# Mutating a minibinder against an ABM domain-containing protein

The target is an ABM domain-containing protein from the Terrabacteria group.

Target sequence: MEHVRIATYEIKKGSFQEIADVAKTGMLRTFQEQPGFIRYGLADLGDKTCLSLSLWETRHAADSSVPVAANWVREHMSDRVELRSSLIGDFAFNEGTLAKV

Starting minibinder sequence: NNQEQPSGLSPEESRELSQMLLSVVTRYLEHKVEEGKLPPEKAREYIRMGREAFRKSPPRGMRLVEKIQKEIEEANAQ

A model of the two together, with the target as the first chain:
């Protein structure tokens, strides 16, 4: 089972691409240092909304990622984005099909 | 030469993302029920509302999730 952290941010300053470039080199490296890290991605949802999605091996690892991400964002992006939501769920599987094995 | 490749999502990518986000949000709500922080009937109502909002678009779905989270937190703040 993969545990998923979803966060959304309002983009206050700059473009999605500028944010993604910084996250790809900074936030990704920070997450790679955390036990249980699997995957991280960023998507532009439009409407000045950035989606951050990360996958973790355990619920504890996903829980621990929240303050790590918040601290990194505060230090590096505080005037560029504002957190709107953060939650942790999971995937039963993460393929193109949700109904069958 | 033009690439109309947007920084946003195509309609098909948006629908697939909405289905995935709804699945994850559903699990999040079920965890809140398991923790005793959300009544099961309310979780079912939130899931139904989320299904409709995410059907419209990913950002509409996530806006609803933001409101739902605030309601859950306020109900549990003492």
């Amino acid at each position: 089972m993969e545990h998923v952290r979803i966060a959304t941010y309002e983009i206050k300053k700059g473009s999605f691409q500028e944010i993604a470039d910084v996250a790809k080199t900074g936030m990704l490296r920070t997450f790679q240092e955390q036990p249980g890290f699997i995957r991280y991605g960023l998507a532009d949802l439009g409407d000045k909304t950035c989606l951050s999605l990360s996958l973790w091996e355990t619920r504890h690892a996903a829980d621990s990622s929240v303050p790590v991400a918040a601290n990194w964002v505060r230090e590096h992006m505080s005037d560029r984005v504002e957190l709107r939501s953060s939650l942790i769920g999971d995937f039963a599987f993460n393929e193109g099909t949700l109904a069958k094995v | 030469n033009n690439q109309e490749q947007p920084s946003g999502l195509s309609p098909e990518e948006s629908r697939e993302l909405s289905q995935m986000l709804l699945s994850v949000v559903t699990r999040y709500l079920e965890h809140k029920v398991e923790e005793g922080k959300l009544p099961p009937e309310k979780a079912r109502e939130y899931i139904r509302m989320g299904r409709e909002a995410f059907r419209k678009s990913p950002p509409r779905g996530m806006r609803l999730v933001e409101k739902i989270q605030k309601e859950i937190e306020e109900a549990n703040a003492q």

All structures and binding outcomes here are computed predictions, untested by experiment.

## Trial 1: Q69M

Q69, in the binder's third helix, hydrogen-bonds to the backbone of target S86. Should Q69M be a priority when choosing binders to make?

No, predicted binding falls, and the starting design remains the incumbent, the best so far. Methionine rests against target L87, but that apparently does not repay the lost hydrogen bond.

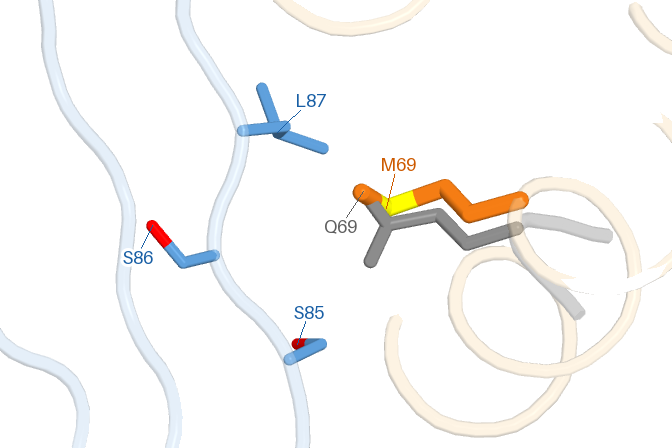
Q69M beside target S85, S86 and L87, with the old side chain gray, the new one orange and target residues blue. Only one of the repeated predictions is pictured each time, with dashes for its possible hydrogen bonds; a bond that most other predictions lack is treated as absent in the text.

## Trial 2: G50L

G50, in the binder's second helix, has no lasting contact with the target. Does G50L hurt binding?

No, it is predicted to help, and G50L joins the incumbent. Leucine makes no lasting contact either, so the interface offers no explanation. It favors helices more than glycine does and may steady the binder's fold.

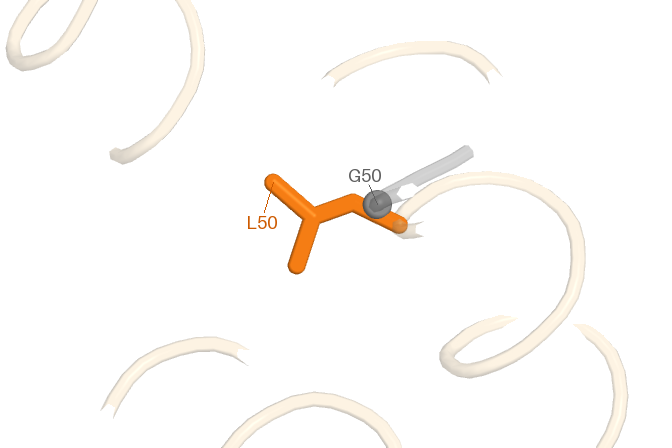
G50L, with no target residue near enough to draw.

## Trial 3: Y28K

Y28, in the binder's first helix, lies against target L87 and I88. Can Y28K be regarded as beneficial?

No, it is predicted to be severely detrimental. Lysine touches L87 and hydrogen-bonds to the I88 backbone, but brings positive charge near target R59. Binder V24, V25 and H31 lose their contacts with target G89, L87 and D90, respectively. Losing the broad ring probably unsettles this stretch, and repulsion may add to the cost.

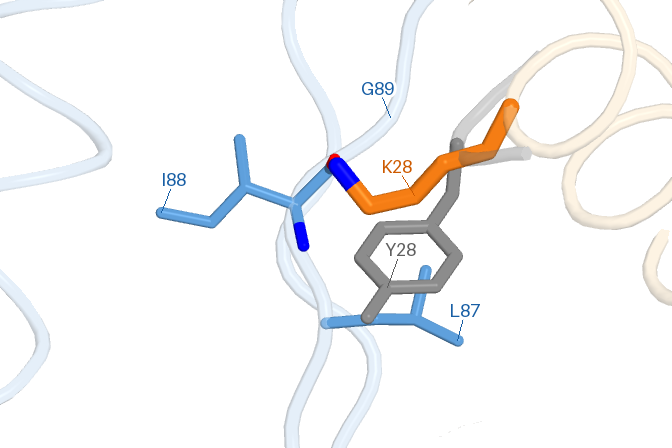
Y28K beside target L87, I88 and G89.

## Trial 4: V24S

V24, in the binder's first helix, nestles among target V4, I6, G89 and F91. Should V24S go into an affinity-maturation round?

No, it seems to undermine predicted binding badly. Serine only grazes these residues, and binder H31 loses its hydrogen bond to target D90. A small polar side chain likely leaves this hydrophobic patch poorly covered.

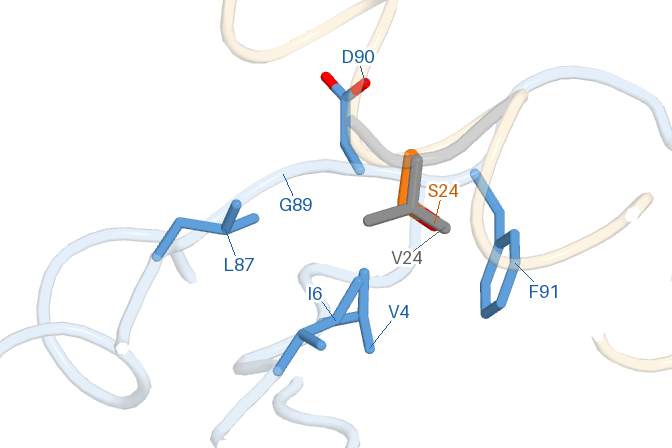
V24S among target V4, I6, L87, G89, D90 and F91.

## Trial 5: Y28R

Binder Y28 still covers target L87 and I88 in the incumbent. Does Y28R deserve priority?

No, predicted binding falls sharply. Like lysine, arginine touches L87 and hydrogen-bonds to the I88 backbone. Binder G8 and P59 gain contacts with target D44 and T49, but binder V25 leaves target L87, and binder R27 and H31 lose their salt bridge and hydrogen bond to target D90. A flexible, charged chain seems a poor substitute for the ring.

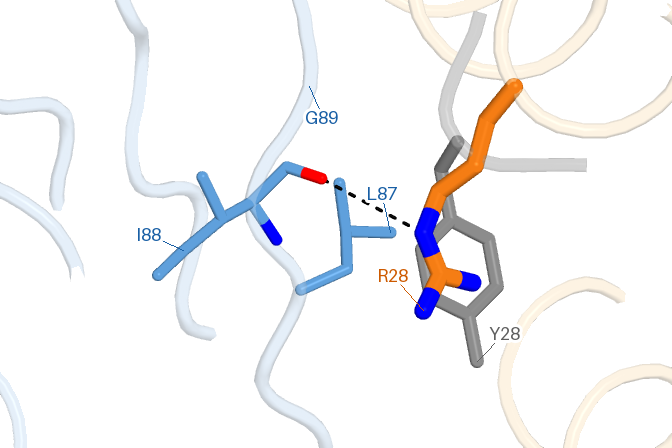
Y28R beside target L87, I88 and G89.

## Trial 6: E66Q

E66, in the binder's third helix, leans on target R84 and forms a salt bridge with it. Does E66Q hurt binding?

Yes, predicted binding weakens. Glutamine stays against R84 and hydrogen-bonds to its backbone, but the salt bridge is gone, and binder Y28 loses contact with target I88. Since the two side chains are similar in size, the missing charge is the likely cause.

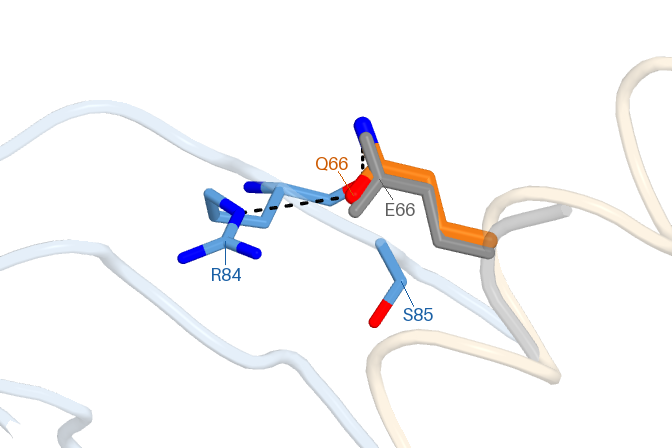
E66Q beside target R84 and S85.

## Trial 7: H31R

H31, in the binder's first helix, hydrogen-bonds to target D90. Is H31R beneficial for engaging the target?

No, it is predicted to be detrimental. Arginine might be expected to pair with the aspartate, but instead sits near the positively charged target R59. Binder S7 also loses contact with target L45. Trading a hydrogen bond for repulsion probably explains the decline.

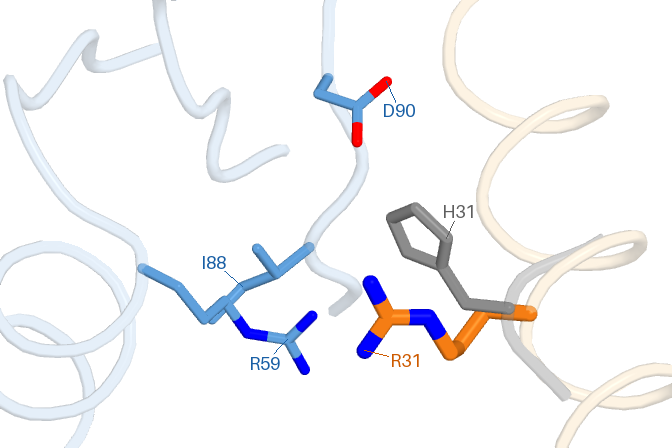
H31R with target R59, I88 and D90.

## Trial 8: P6K

P6, in the loop that opens the binder, only brushes target D44. Does P6K belong in an affinity-maturation round?

It is optional: predicted binding seems unaffected, and the incumbent stays. Lysine is just as marginal a neighbor of D44 and forms no salt bridge. Opposite charges apparently gain little unless they are held together.

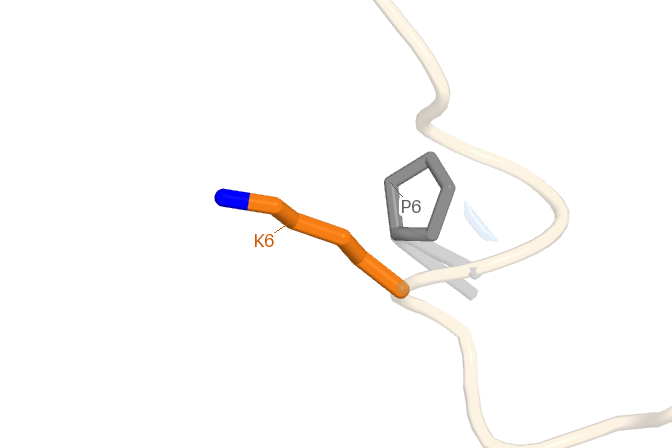
P6K, with no target residue within drawing range.

## Trial 9: E66D

Binder E66 reaches across to pair with target R84. Should E66D be prioritized?

No, predicted binding drops steeply, further than with glutamine. Aspartate keeps the charge but is one carbon shorter, and it scarcely meets target R84 or S85. Reach appears essential: glutamine at least preserves the packing, whereas aspartate gives up both packing and salt bridge.

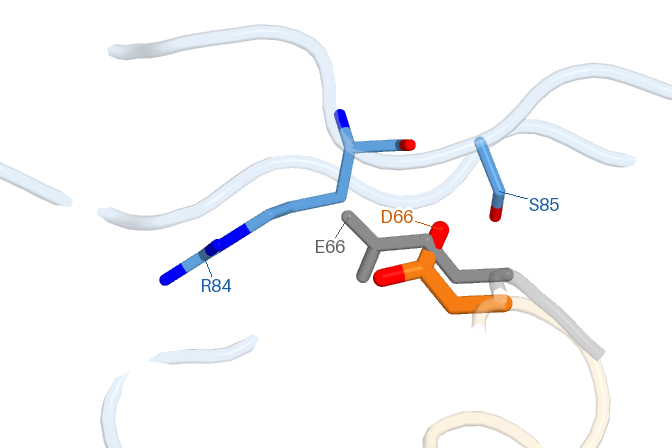
E66D beside target R84 and S85.

## Trial 10: R27K

R27, in the binder's first helix, lies against target D90 and makes a salt bridge with it. Does R27K harm binding?

Yes, it is predicted to hurt. Lysine still touches D90, but without the salt bridge. Binder E13 and L17 pick up contacts with target L98, while binder S7 leaves target L45. Arginine's broad guanidinium group probably meets the carboxylate in a way that lysine's amine cannot here.

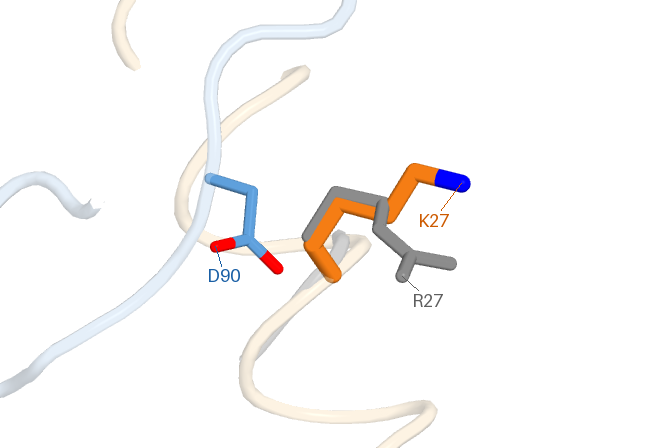
R27K beside target D90.

## Trial 11: Y28V

The ring of binder Y28 spans target L87 and I88. Can Y28V be counted as beneficial?

No, it is predicted to be detrimental, though less so than lysine or arginine. Valine hardly reaches target L87, I88 or G89. Binder G8 gains a hydrogen bond to target D44, but binder V25 loses its contact with target L87, R27 its packing against target D90, and H31 its hydrogen bond there. Together, the variants suggest that this site needs bulk and tolerates positive charge poorly.

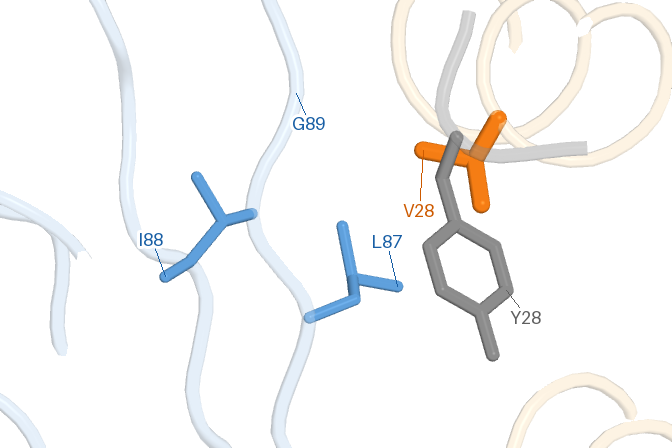
Y28V beside target L87, I88 and G89.

## Trial 12: E13K

E13, early in the binder's first helix, makes no persistent target contact. Should E13K go forward to affinity maturation?

It is optional, since predicted binding is about the same, and the incumbent is kept. Lysine finds no partner either, which probably makes the charge reversal harmless. Binder V25 loses contact with target L87, at no evident cost here.

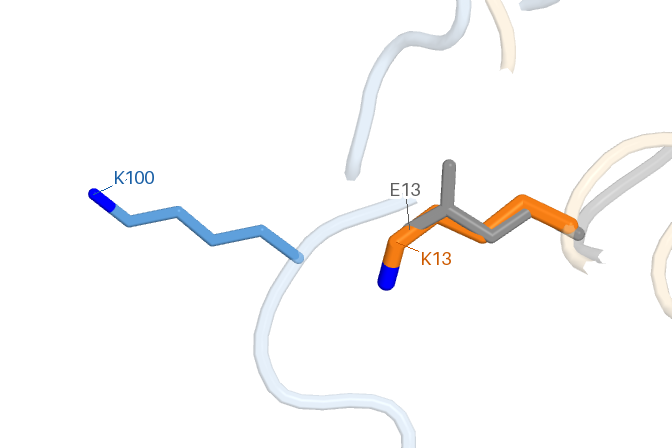
E13K near target K100.

## Trial 13: K32L

K32, in the binder's first helix, has no stable contact with the target. Should K32L be a priority?

Yes, predicted binding rises, and K32L joins G50L in the incumbent. Leucine does not engage the target either, so contacts cannot explain the gain. It may improve packing within the binder, near the helix turns that carry Y28 and H31.

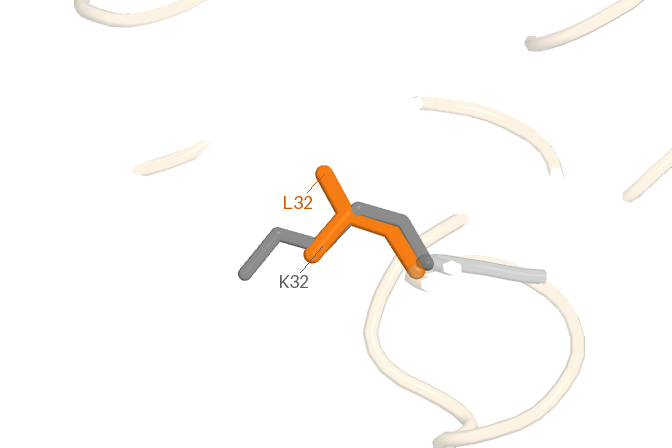
K32L, with no target residue close enough to show.

## Trial 14: L21P

L21, midway along the binder's first helix, sits against target I6 and L51. Does L21P hurt binding?

Yes, the predicted loss is large. Proline makes only glancing contact with I6 and L51, and the binder shifts on the target. Besides being shorter, proline lacks the backbone NH needed for helical hydrogen bonding, so it probably distorts the helix as well.

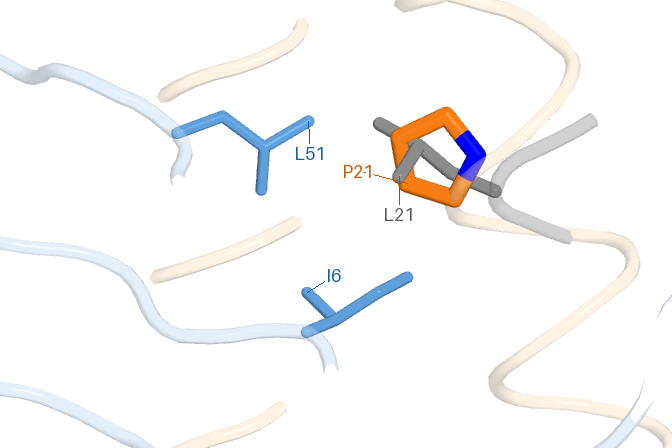
L21P beside target I6 and L51.

## Trial 15: V25A

V25, in the binder's first helix, touches target L87. Is V25A beneficial for target engagement?

No, it is predicted to be detrimental. Alanine suits helices, but its methyl group hardly reaches L87. The lost hydrophobic bulk is the likely cause, although trial 12 suggests that this contact alone is not always decisive.

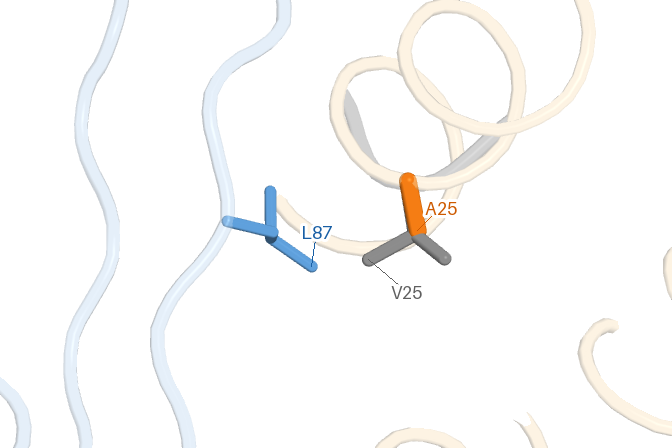
V25A beside target L87.

## Trial 16: E13L

Binder E13 remains without a regular partner on the target. Should E13L enter an affinity-maturation round?

It is optional: predicted binding seems essentially unchanged, so the incumbent stands. Leucine makes no lasting contact. With acidic, basic and hydrophobic residues all faring alike, this position appears to contribute little.

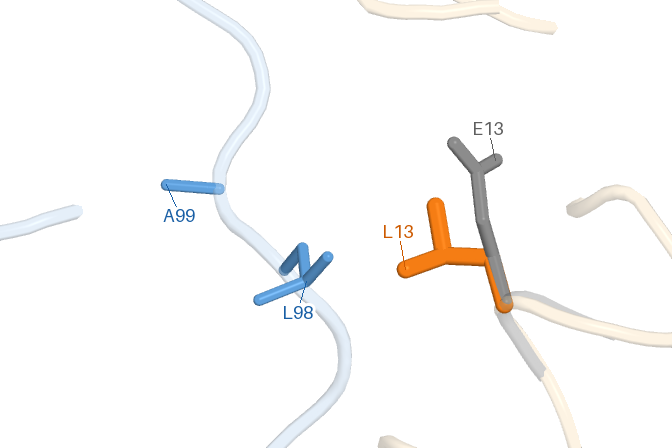
E13L near target L98 and A99.

## Trial 17: P59L

P59, near the start of the binder's third helix, rests against target L45. Is P59L worth prioritizing?

Yes, predicted binding rises, and P59L enters the incumbent. Leucine keeps the L45 contact and also reaches target T49. Binder P58 leaves L45, while binder G8 gains hydrogen bonding to target D44, including backbone to backbone. The longer side chain probably covers this strand edge better and may help the binder's opening loop settle alongside it.

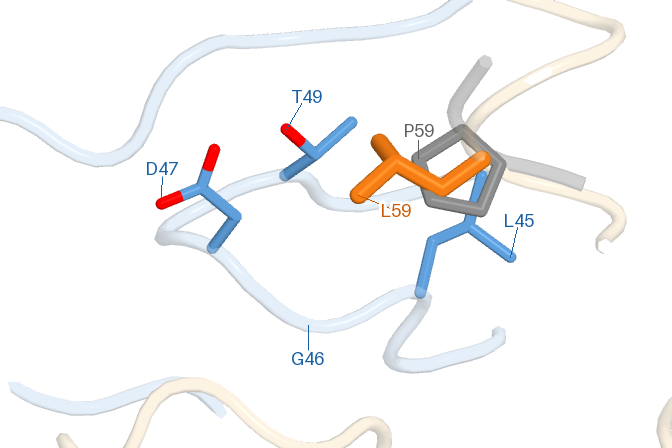
P59L with target L45, G46, D47 and T49.

## The best design and what the target wants

The best design carries K32L, G50L and P59L. Its interface is modelled with confidence, and its predicted binding is far better than that of the starting design.

Final sequence: NNQEQPSGLSPEESRELSQMLLSVVTRYLEHLVEEGKLPPEKAREYIRMLREAFRKSPLRGMRLVEKIQKEIEEANAQ

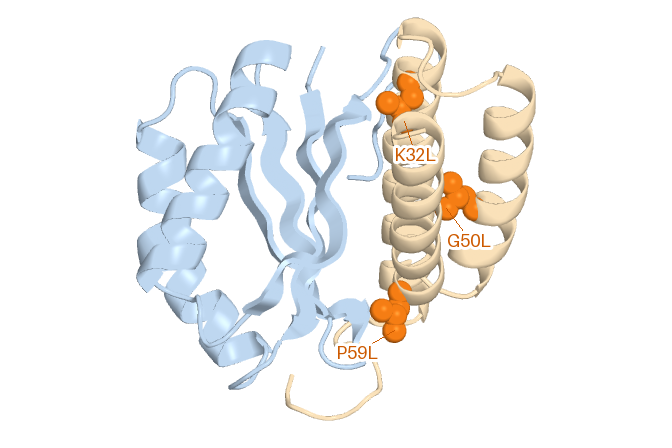
The final complex, with the target pale blue, the binder pale orange and side chains that differ from the start as orange spheres.

The predictions favor a hydrophobic face on the binder's first helix, laid across the target's strands. Binder L21 covers target I6 and L51, V24 meets V4, I6, G89 and F91, and V25 and the large Y28 ring share L87. Binder L17, M20 and, from the third helix, M62 extend this surface, though none was varied.

Around that core, the predictions favor polar side chains of the right reach and shape: arginine at binder 27 and histidine at 31 for target D90, glutamate at 66 for target R84, and glutamine at 69 for the target S86 backbone. Leucine is preferred at binder 59, against target L45 and T49, and at 32 and 50, where it presumably acts through the fold. Binder positions 6 and 13 tolerate the changes tried.

The predictions argue against shrinking the core side chains, putting proline in the middle of the first helix, or placing lysine or arginine at binder 28 or arginine at 31, near target R59. They also caution against assuming that equal charge means an equal fit, since both R27K and E66D lose a salt bridge.